# Tuning a minibinder against a Sphingopyxis HotDog domain protein

The starting design is a 66-residue minibinder that lays one strand alongside a strand of its target and rests two helices on the surface nearby. The target is an acyl-CoA thioesterase-like N-terminal HotDog domain-containing protein from an unclassified Sphingopyxis. All structures here, and the binding effects judged from them, are computed rather than measured.

Target sequence: MNKPFPTGDILAHSPFAAFLGVEMDESDGAHLYRLVERERLVGNVQLPALHGGAIAAFLELCCAAELARVAGLHTPPRPISINLQYIASAGPVPTFSKPQVRRIGRRVAVVHGEAWQLGPDKPICAAQCEFRI

Starting binder: DDDDDDEDDIKRPLFIIAAGLANAKPGGKVNLKMPPTKEEIEKMASKLSKSQKKIYEKFKKKLMKQ

Backbone model:
């Protein structure tokens, strides 16, 4: 009896992720997270989806989703701490991340995420997140 | 556990958004302890410029309607 959602669906069942415009692309077996430009999705409403707050939220969300996928979690893990470093200014274009689960301990997992727009060698922001598991 | 999932669905995103707005410049750094208290959220939001606060308040209003 499958009551929990599949692990890849944590983003699909997060109202915050849907509101912000976060998607995960599994093309070619890769797990690429994307922050979609919300202006196109909302029509005439102007929301600066690429401000530094949106990027921070994007990184926390995709780190949580990647942890859930890798660790087989059926509910979103809750953050204990988030360490952010802003590296470069963001442009009004899509933002990407491929977070890396660095450690899965008994009660805490550590995930590192970097956001980029022009390739992973040119990150605009980095986050290290600790989650309760 | 004592966590309130409904309140975390509002407090967590508000805190992260405020912190990102306040620190989003090249070289900006911030360390967030989660979950935040209401006081911690308000303190972070108080650091925002007038234009940043407009963005934050628009986000807060939309988040509260979910």
């Amino acid at each position: 009896m499958n009551k929990p959602f599949p692990t890849g669906d944590i983003l699909a069942h997060s109202p915050f992720a849907a509101f912000l415009g976060v998607e995960m692309d599994e093309s070619d077996g890769a797990h690429l997270y994307r922050l979609v430009e919300r202006e196109r999705l909302v029509g005439n409403v102007q929301l600066p989806a690429l401000h530094g707050g949106a990027i921070a939220a994007f990184l926390e969300l995709c780190c949580a989703a990647e942890l859930a996928r890798v660790a087989g979690l059926h509910t979103p893990p809750r953050p204990i701490s988030i360490n952010l470093q802003y590296i470069a200014s963001a442009g009004p274009v899509p933002t990407f991340s491929k977070p890396q689960v660095r450690r899965i301990g008994r009660r805490v997992a550590v995930v590192h995420g970097e956001a980029w727009q022009l390739g992973p060698d040119k990150p605009i922001c980095a986050a290290q997140c600790e989650f309760r598991i | 556990d004592d966590d309130d999932d409904d309140e975390d669905d509002i407090k967590r995103p508000l805190f992260i958004i405020a912190a990102g707005l306040a620190n989003a410049k090249p070289g900006g750094k911030v360390n967030l302890k989660m979950p935040p208290t209401k006081e911690e959220i308000e303190k972070m939001a108080s650091k925002l410029s007038k234009s940043q606060k407009k963005i934050y308040e628009k986000f807060k209003k939309k988040l509260m309607k979910q």

The binder's strand, from G27 to M34, makes backbone hydrogen bonds with target I80, I82, L84 and Y86. Its first helix sets I16 against target A56, A57, E60 and I82, while D5 and D8 form salt bridges with target R78. Its third helix brings F59 to target F16 and F19.

Each trial mutates the baseline, meaning the best design so far.

## P13->K

What happens when P13, which touches target F16 from the first helix, becomes lysine? Predicted affinity is higher, and K13 enters the baseline. The lysine still meets F16, and binder F59 gains contact with target L20 and H51. Proline disrupts helical hydrogen bonding, so replacing it may help the helix settle.

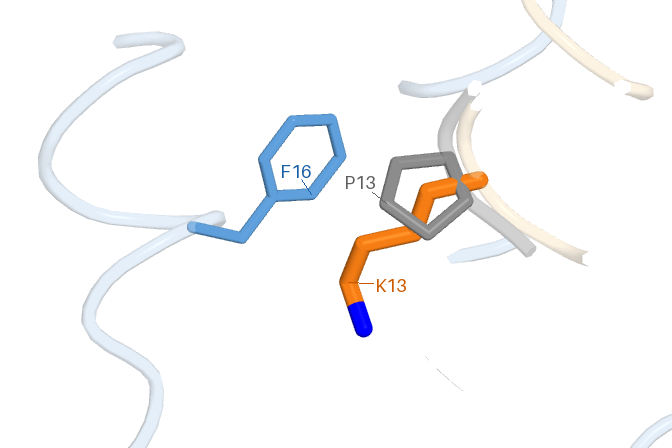
P13->K beside target F16, with the old side chain gray, the new one orange and the target blue. These views use one predicted model apiece and draw its polar contacts as dashes; the text counts only contacts that most of the models share.

## K62->F

Binder K62, in the third helix, lies against target F19. How does phenylalanine do there? It is predicted to improve binding and is carried forward. F62 reaches target P15 and F16 as well as F19, and its ring probably suits this nonpolar patch better than a charged side chain does.

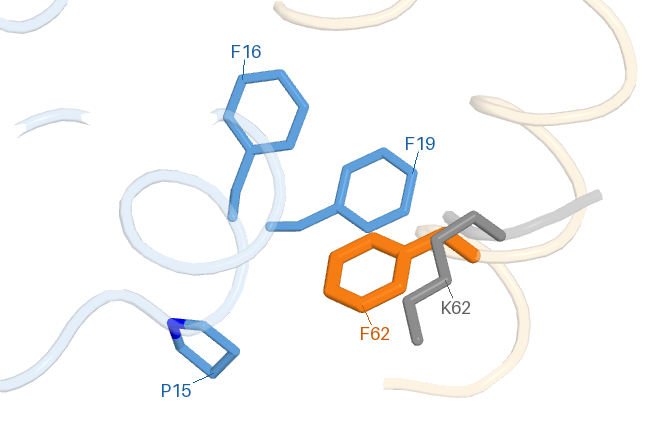
K62->F with target P15, F16 and F19.

## K33->L

Does leucine make a difference at strand residue K33, which only grazes target I80 and S81? The design ranks about the same, so the baseline stays. Leucine's contact is just as faint, suggesting that this side chain contributes little to the interface.

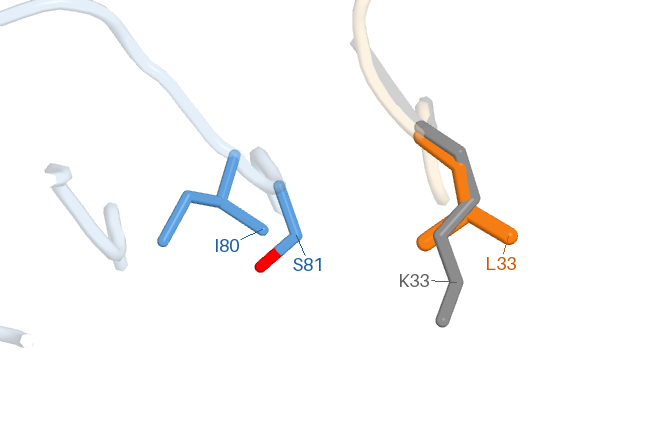
K33->L near target I80 and S81.

## K29->S

In the baseline, K29 has only glancing contact with target L84 and Q85. What if it shrinks to serine? Predicted affinity hardly moves, and the lysine is kept. Serine does rest against target Q85, but that small contact appears to add little.

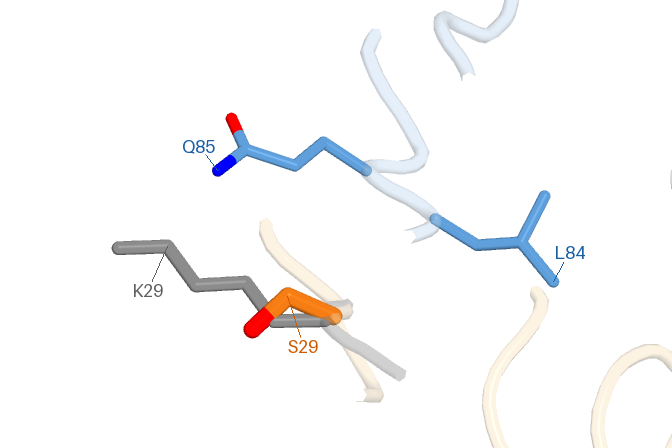
K29->S alongside target L84 and Q85.

## L63->S

Can serine stand in for L63, which leans on target F16 from the third helix? The mutation is predicted to impair binding and is dropped. Serine makes no lasting target contact. Binder I17 now touches F16, but that apparently cannot make up for the lost hydrophobic cover.

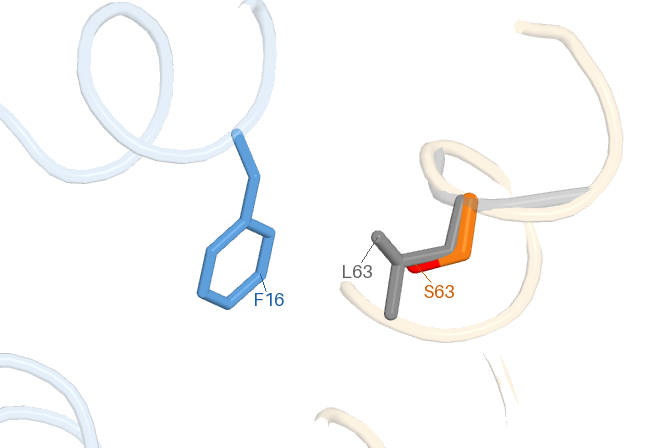
L63->S next to target F16.

## I17->Q/L21->W/L63->I

Binder I17, L21 and L63 touch target G53, H51 and F16, respectively. What comes of changing them to glutamine, tryptophan and isoleucine? The combination ranks worse and is set aside.

Q17 hydrogen-bonds to the backbone of target G53, W21 spans target H51 and G53, and I63 keeps the F16 contact. Burying a polar group or adding a bulky ring may be costly here, though this trial cannot assign the loss to one mutation.

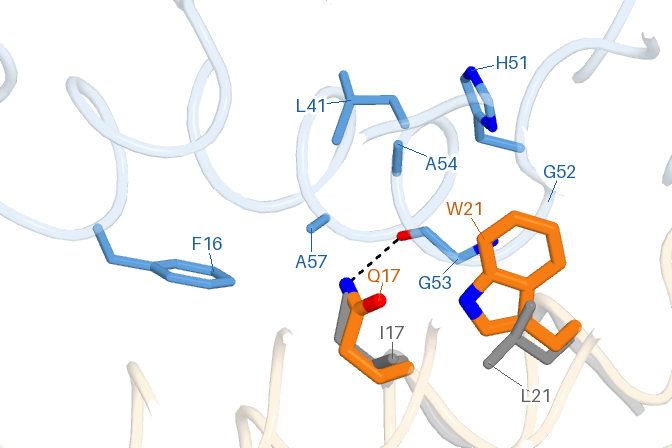
L21->W and I17->Q among target residues including F16, H51, G53 and A57.

## D5->E

Binder D5 rests against target R78 and forms a salt bridge with it. Does the longer glutamate change anything? Predicted binding is essentially unchanged, and D5 stays. E5 preserves the salt bridge, so either acid seems able to reach the flexible arginine.

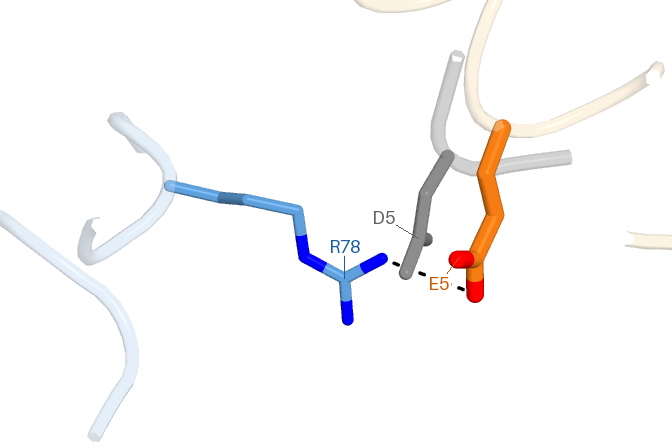
D5->E with target R78.

## G28->Y

What does a tyrosine ring do at G28, whose backbone hydrogen-bonds to that of target Y86? The design ranks level with the baseline and is not adopted. The bond persists, and binder P26 picks up target I87. The interaction at position 28 seems to rest on the main chain.

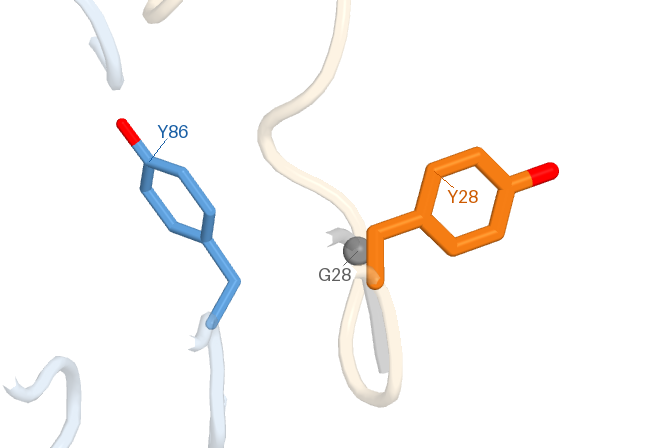
G28->Y beside target Y86.

## K13->V

Binder K13 sits against target F16. How does valine compare? Predicted affinity is lower, so lysine remains. Valine still touches F16, while binder R12 loses its packing against target R78. Valine branches close to the backbone and is a poorer helix former than lysine, which may matter more than its hydrophobicity.

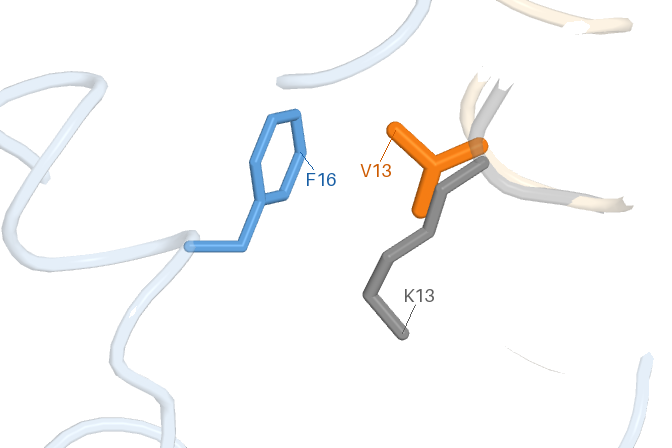
K13->V next to target F16.

## K13->R/G28->E/I55->V

Binder K13 touches target F16, G28 pairs with the backbone of target Y86, and binder I55 meets target H51. What follows from arginine, glutamate and valine in their places? The ranking holds steady, and none is kept. R13 and E28 preserve the old contacts, while V55 shifts to target L50. The set looks tolerated, although opposing effects could be cancelling.

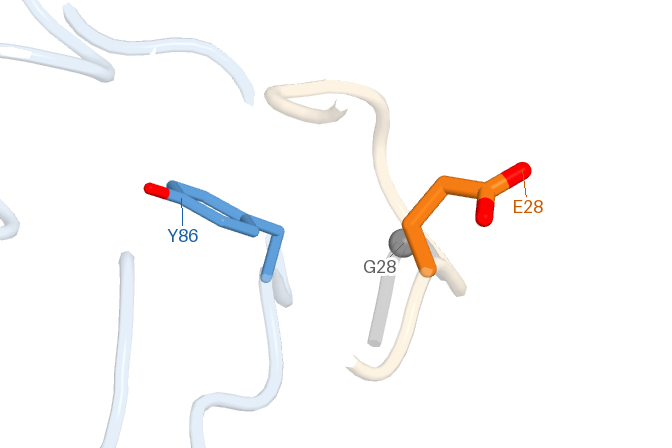
G28->E with target Y86.

## L63->I

How does isoleucine fare alone at L63, next to target F16? It has no clear effect on predicted affinity, and leucine stays. Unlike serine, isoleucine maintains the F16 contact, supporting a need for a hydrophobic side chain. This also points to I17->Q, L21->W or both as the likelier source of their trial's loss.

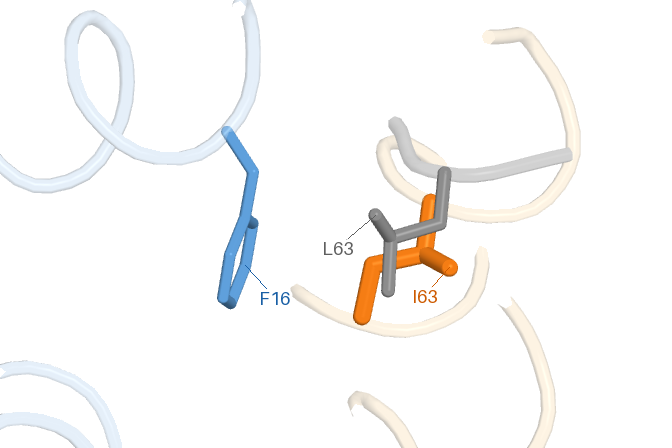
L63->I beside target F16.

## G20->I

In the first helix, G20 lightly brushes target G52, G53, A56 and Y86. What if it becomes isoleucine? The design ranks far worse and is discarded. I20 presses against target G53, A56 and A57, and binder D5 loses its salt bridge with target R78. Glycine probably allows a close approach that a bulky side chain disturbs.

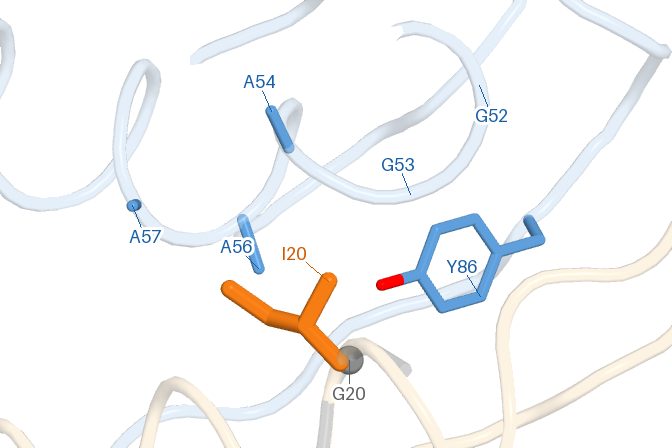
G20->I among target G52, G53, A54, A56, A57 and Y86.

## R12->I

Binder R12 touches target R78 and P79, putting two positive charges close together. Does an uncharged isoleucine matter? Predicted affinity is about the same, so R12 remains. I12 keeps the P79 contact, and binder D8 forms a salt bridge with R78. Better electrostatics may be offset by the lost packing against that arginine.

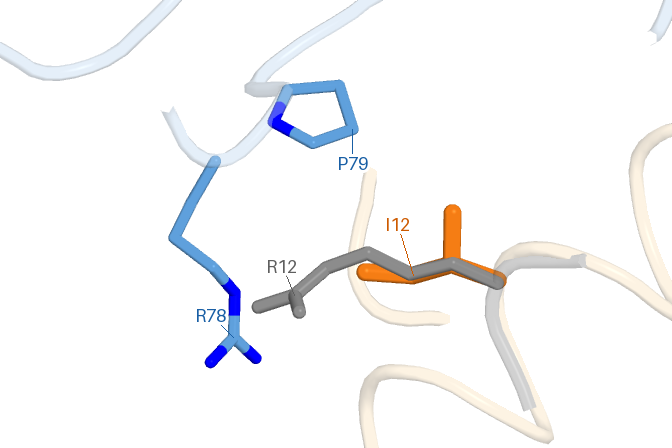
R12->I with target R78 and P79.

## G20->Q

Can polar, flexible glutamine replace G20 where it skims target G52, G53, A56 and Y86? It is predicted to impair binding, and glycine is retained. Q20 hydrogen-bonds to target Y86 and to the backbone of G52 and A56. Those bonds apparently do not repay the cost of fitting a polar side chain into a tight space.

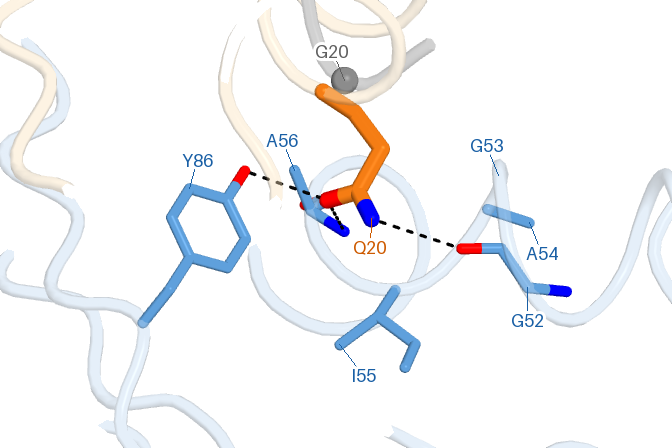
G20->Q with target residues including G52, G53, A56 and Y86.

## G20->R

And arginine at G20, facing that same target surface? Predicted affinity is much lower, leaving the baseline as it is. R20 lies against target G52, G53, A56 and Y86, but binder A24 loses contact with G52 and Y86, and binder I16 with target A57. With hydrophobic, polar and charged replacements all ranking worse, size is the likely problem.

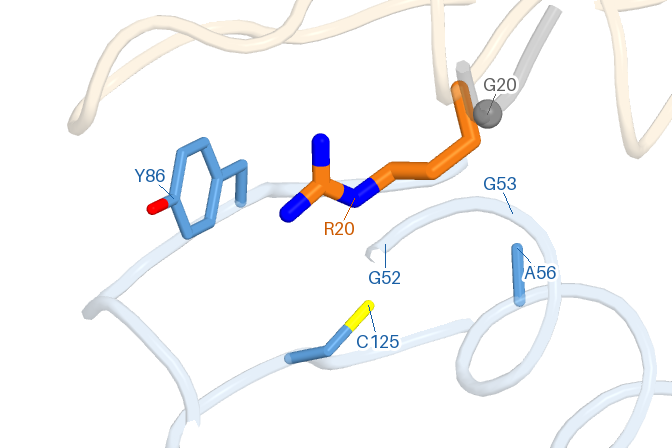
G20->R amid target G52, G53, A56, Y86 and C125.

## K13->E/A24->S/F59->Y

Binder K13 meets target F16, A24 meets target G52 and Y86, and F59 lies among target F16, F19, L20 and H51. How do glutamate, serine and tyrosine do in their places? Together they rank on a par with the baseline and are not carried forward.

Those contacts all survive. Y59 adds target L47 and a hydrogen bond to H51, while E13 sits near the like charge of target E60. A gain may be balancing a penalty, or each mutation may matter little.

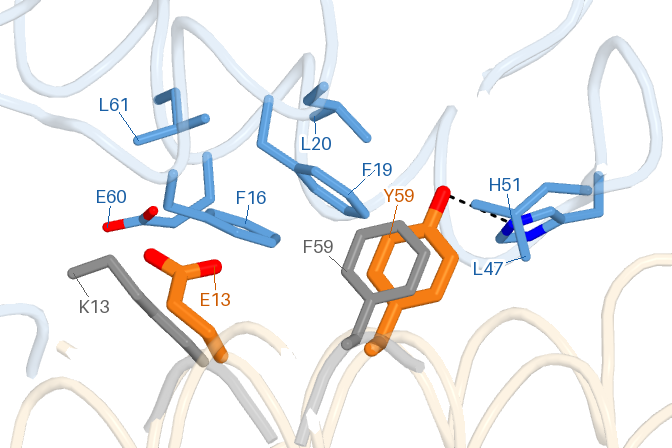
F59->Y and K13->E with target residues including F16, F19, L47, H51 and E60.

## P26->W/G28->L/Q66->I

Binder P26 touches target A88, G28 bonds to the backbone of target Y86, and Q66 rests on target P15. What is the effect of tryptophan, leucine and isoleucine here? Predicted affinity is lower, and all three are dropped.

W26 spreads over target I87, A88 and S89, and the other two keep their contacts, but binder V30 loses its packing with target L84. Losing the rigid proline might unsettle the adjoining strand, though no trial isolates that change.

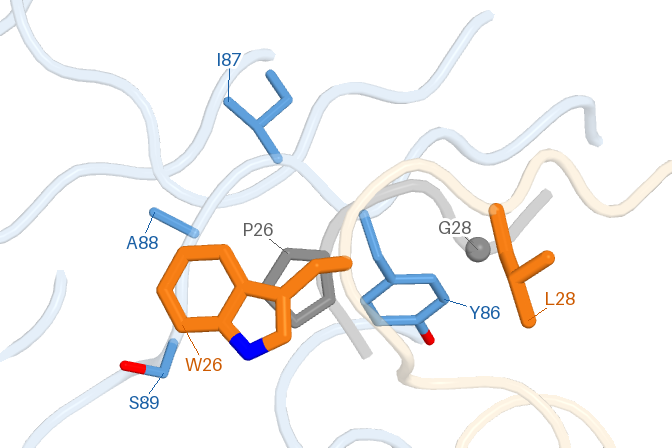
P26->W and G28->L along target Y86, I87, A88 and S89.

## I17->V/A24->G/M34->F

Binder I17 contacts target G53, A24 contacts target G52 and Y86, and M34 lies against target P79, I80 and I82. What if the first two shrink to valine and glycine while the third becomes phenylalanine? The design ranks better and becomes the baseline.

V17 and G24 now only graze the target. F34 keeps methionine's contacts, including the backbone bond to I80, and adds target S81. Less crowding near target G52 and G53 could help, as could fuller packing at the strand's end, but their shares cannot be separated here.

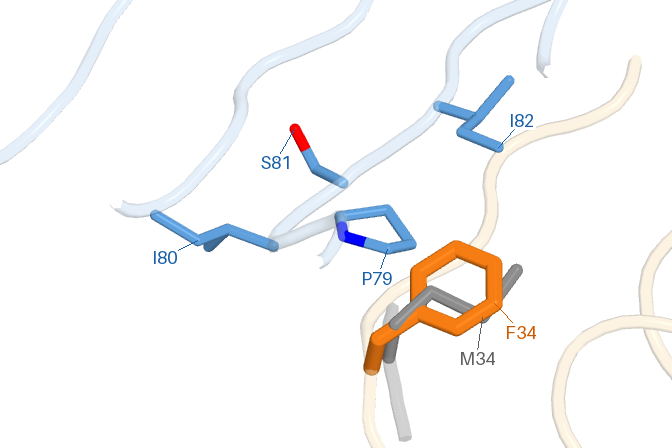
M34->F with target P79, I80, S81 and I82.

## F34->L

Binder F34 covers target P79 through I82. Can leucine take its place? Predicted binding is much the same, and F34 stays. L34 holds on to target P79 and I80 but gives up S81 and I82, while binder L32 gains contact with I82. The ring therefore seems dispensable, which cautions against crediting it for the previous gain.

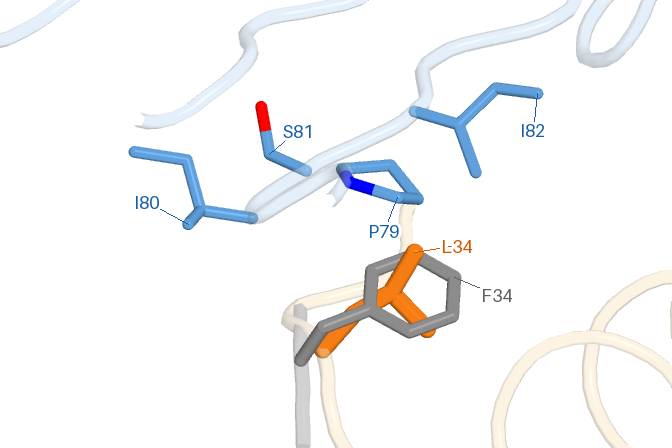
F34->L beside target P79, I80, S81 and I82.

## The resulting design

The best design carries P13->K/I17->V/A24->G/M34->F/K62->F. It ranks far better than the start, and its interface is predicted with confidence.

Final binder: DDDDDDEDDIKRKLFIVAAGLANGKPGGKVNLKFPPTKEEIEKMASKLSKSQKKIYEKFKKFLMKQ

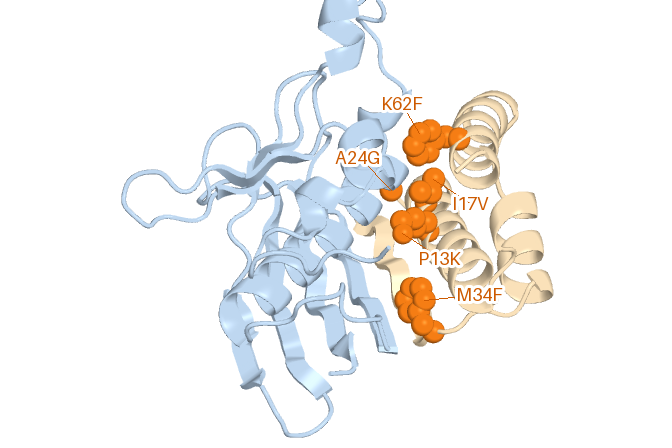
The final complex, with the target pale blue, the binder pale orange and side chains that differ from the start as orange spheres.

## What this target wants from a binder

The predictions favor a strand that pairs with the backbone of target I80, I82, L84 and Y86, here through binder positions 34, 32, 30, 28 and 27. Phenylalanine or leucine serves at 34, while the single mutations at 28, 29 and 33 make little difference.

They also favor hydrophobic cover over target P15, F16 and F19, with aromatic rings at binder 59 and 62 and leucine or isoleucine, rather than serine, at 63. Binder position 13 appears to prefer a long, helix-friendly residue such as lysine over proline or valine. Binder I16 and an acid at position 5 facing target R78 are present throughout, so their necessity is untested.

Near target G52, G53 and A56, the predictions favor small side chains: glycine at binder 20 and, less certainly, valine at 17 and glycine at 24. The clearest thing to avoid is bulk at position 20, where predicted affinity falls even when the new side chain adds contacts and hydrogen bonds.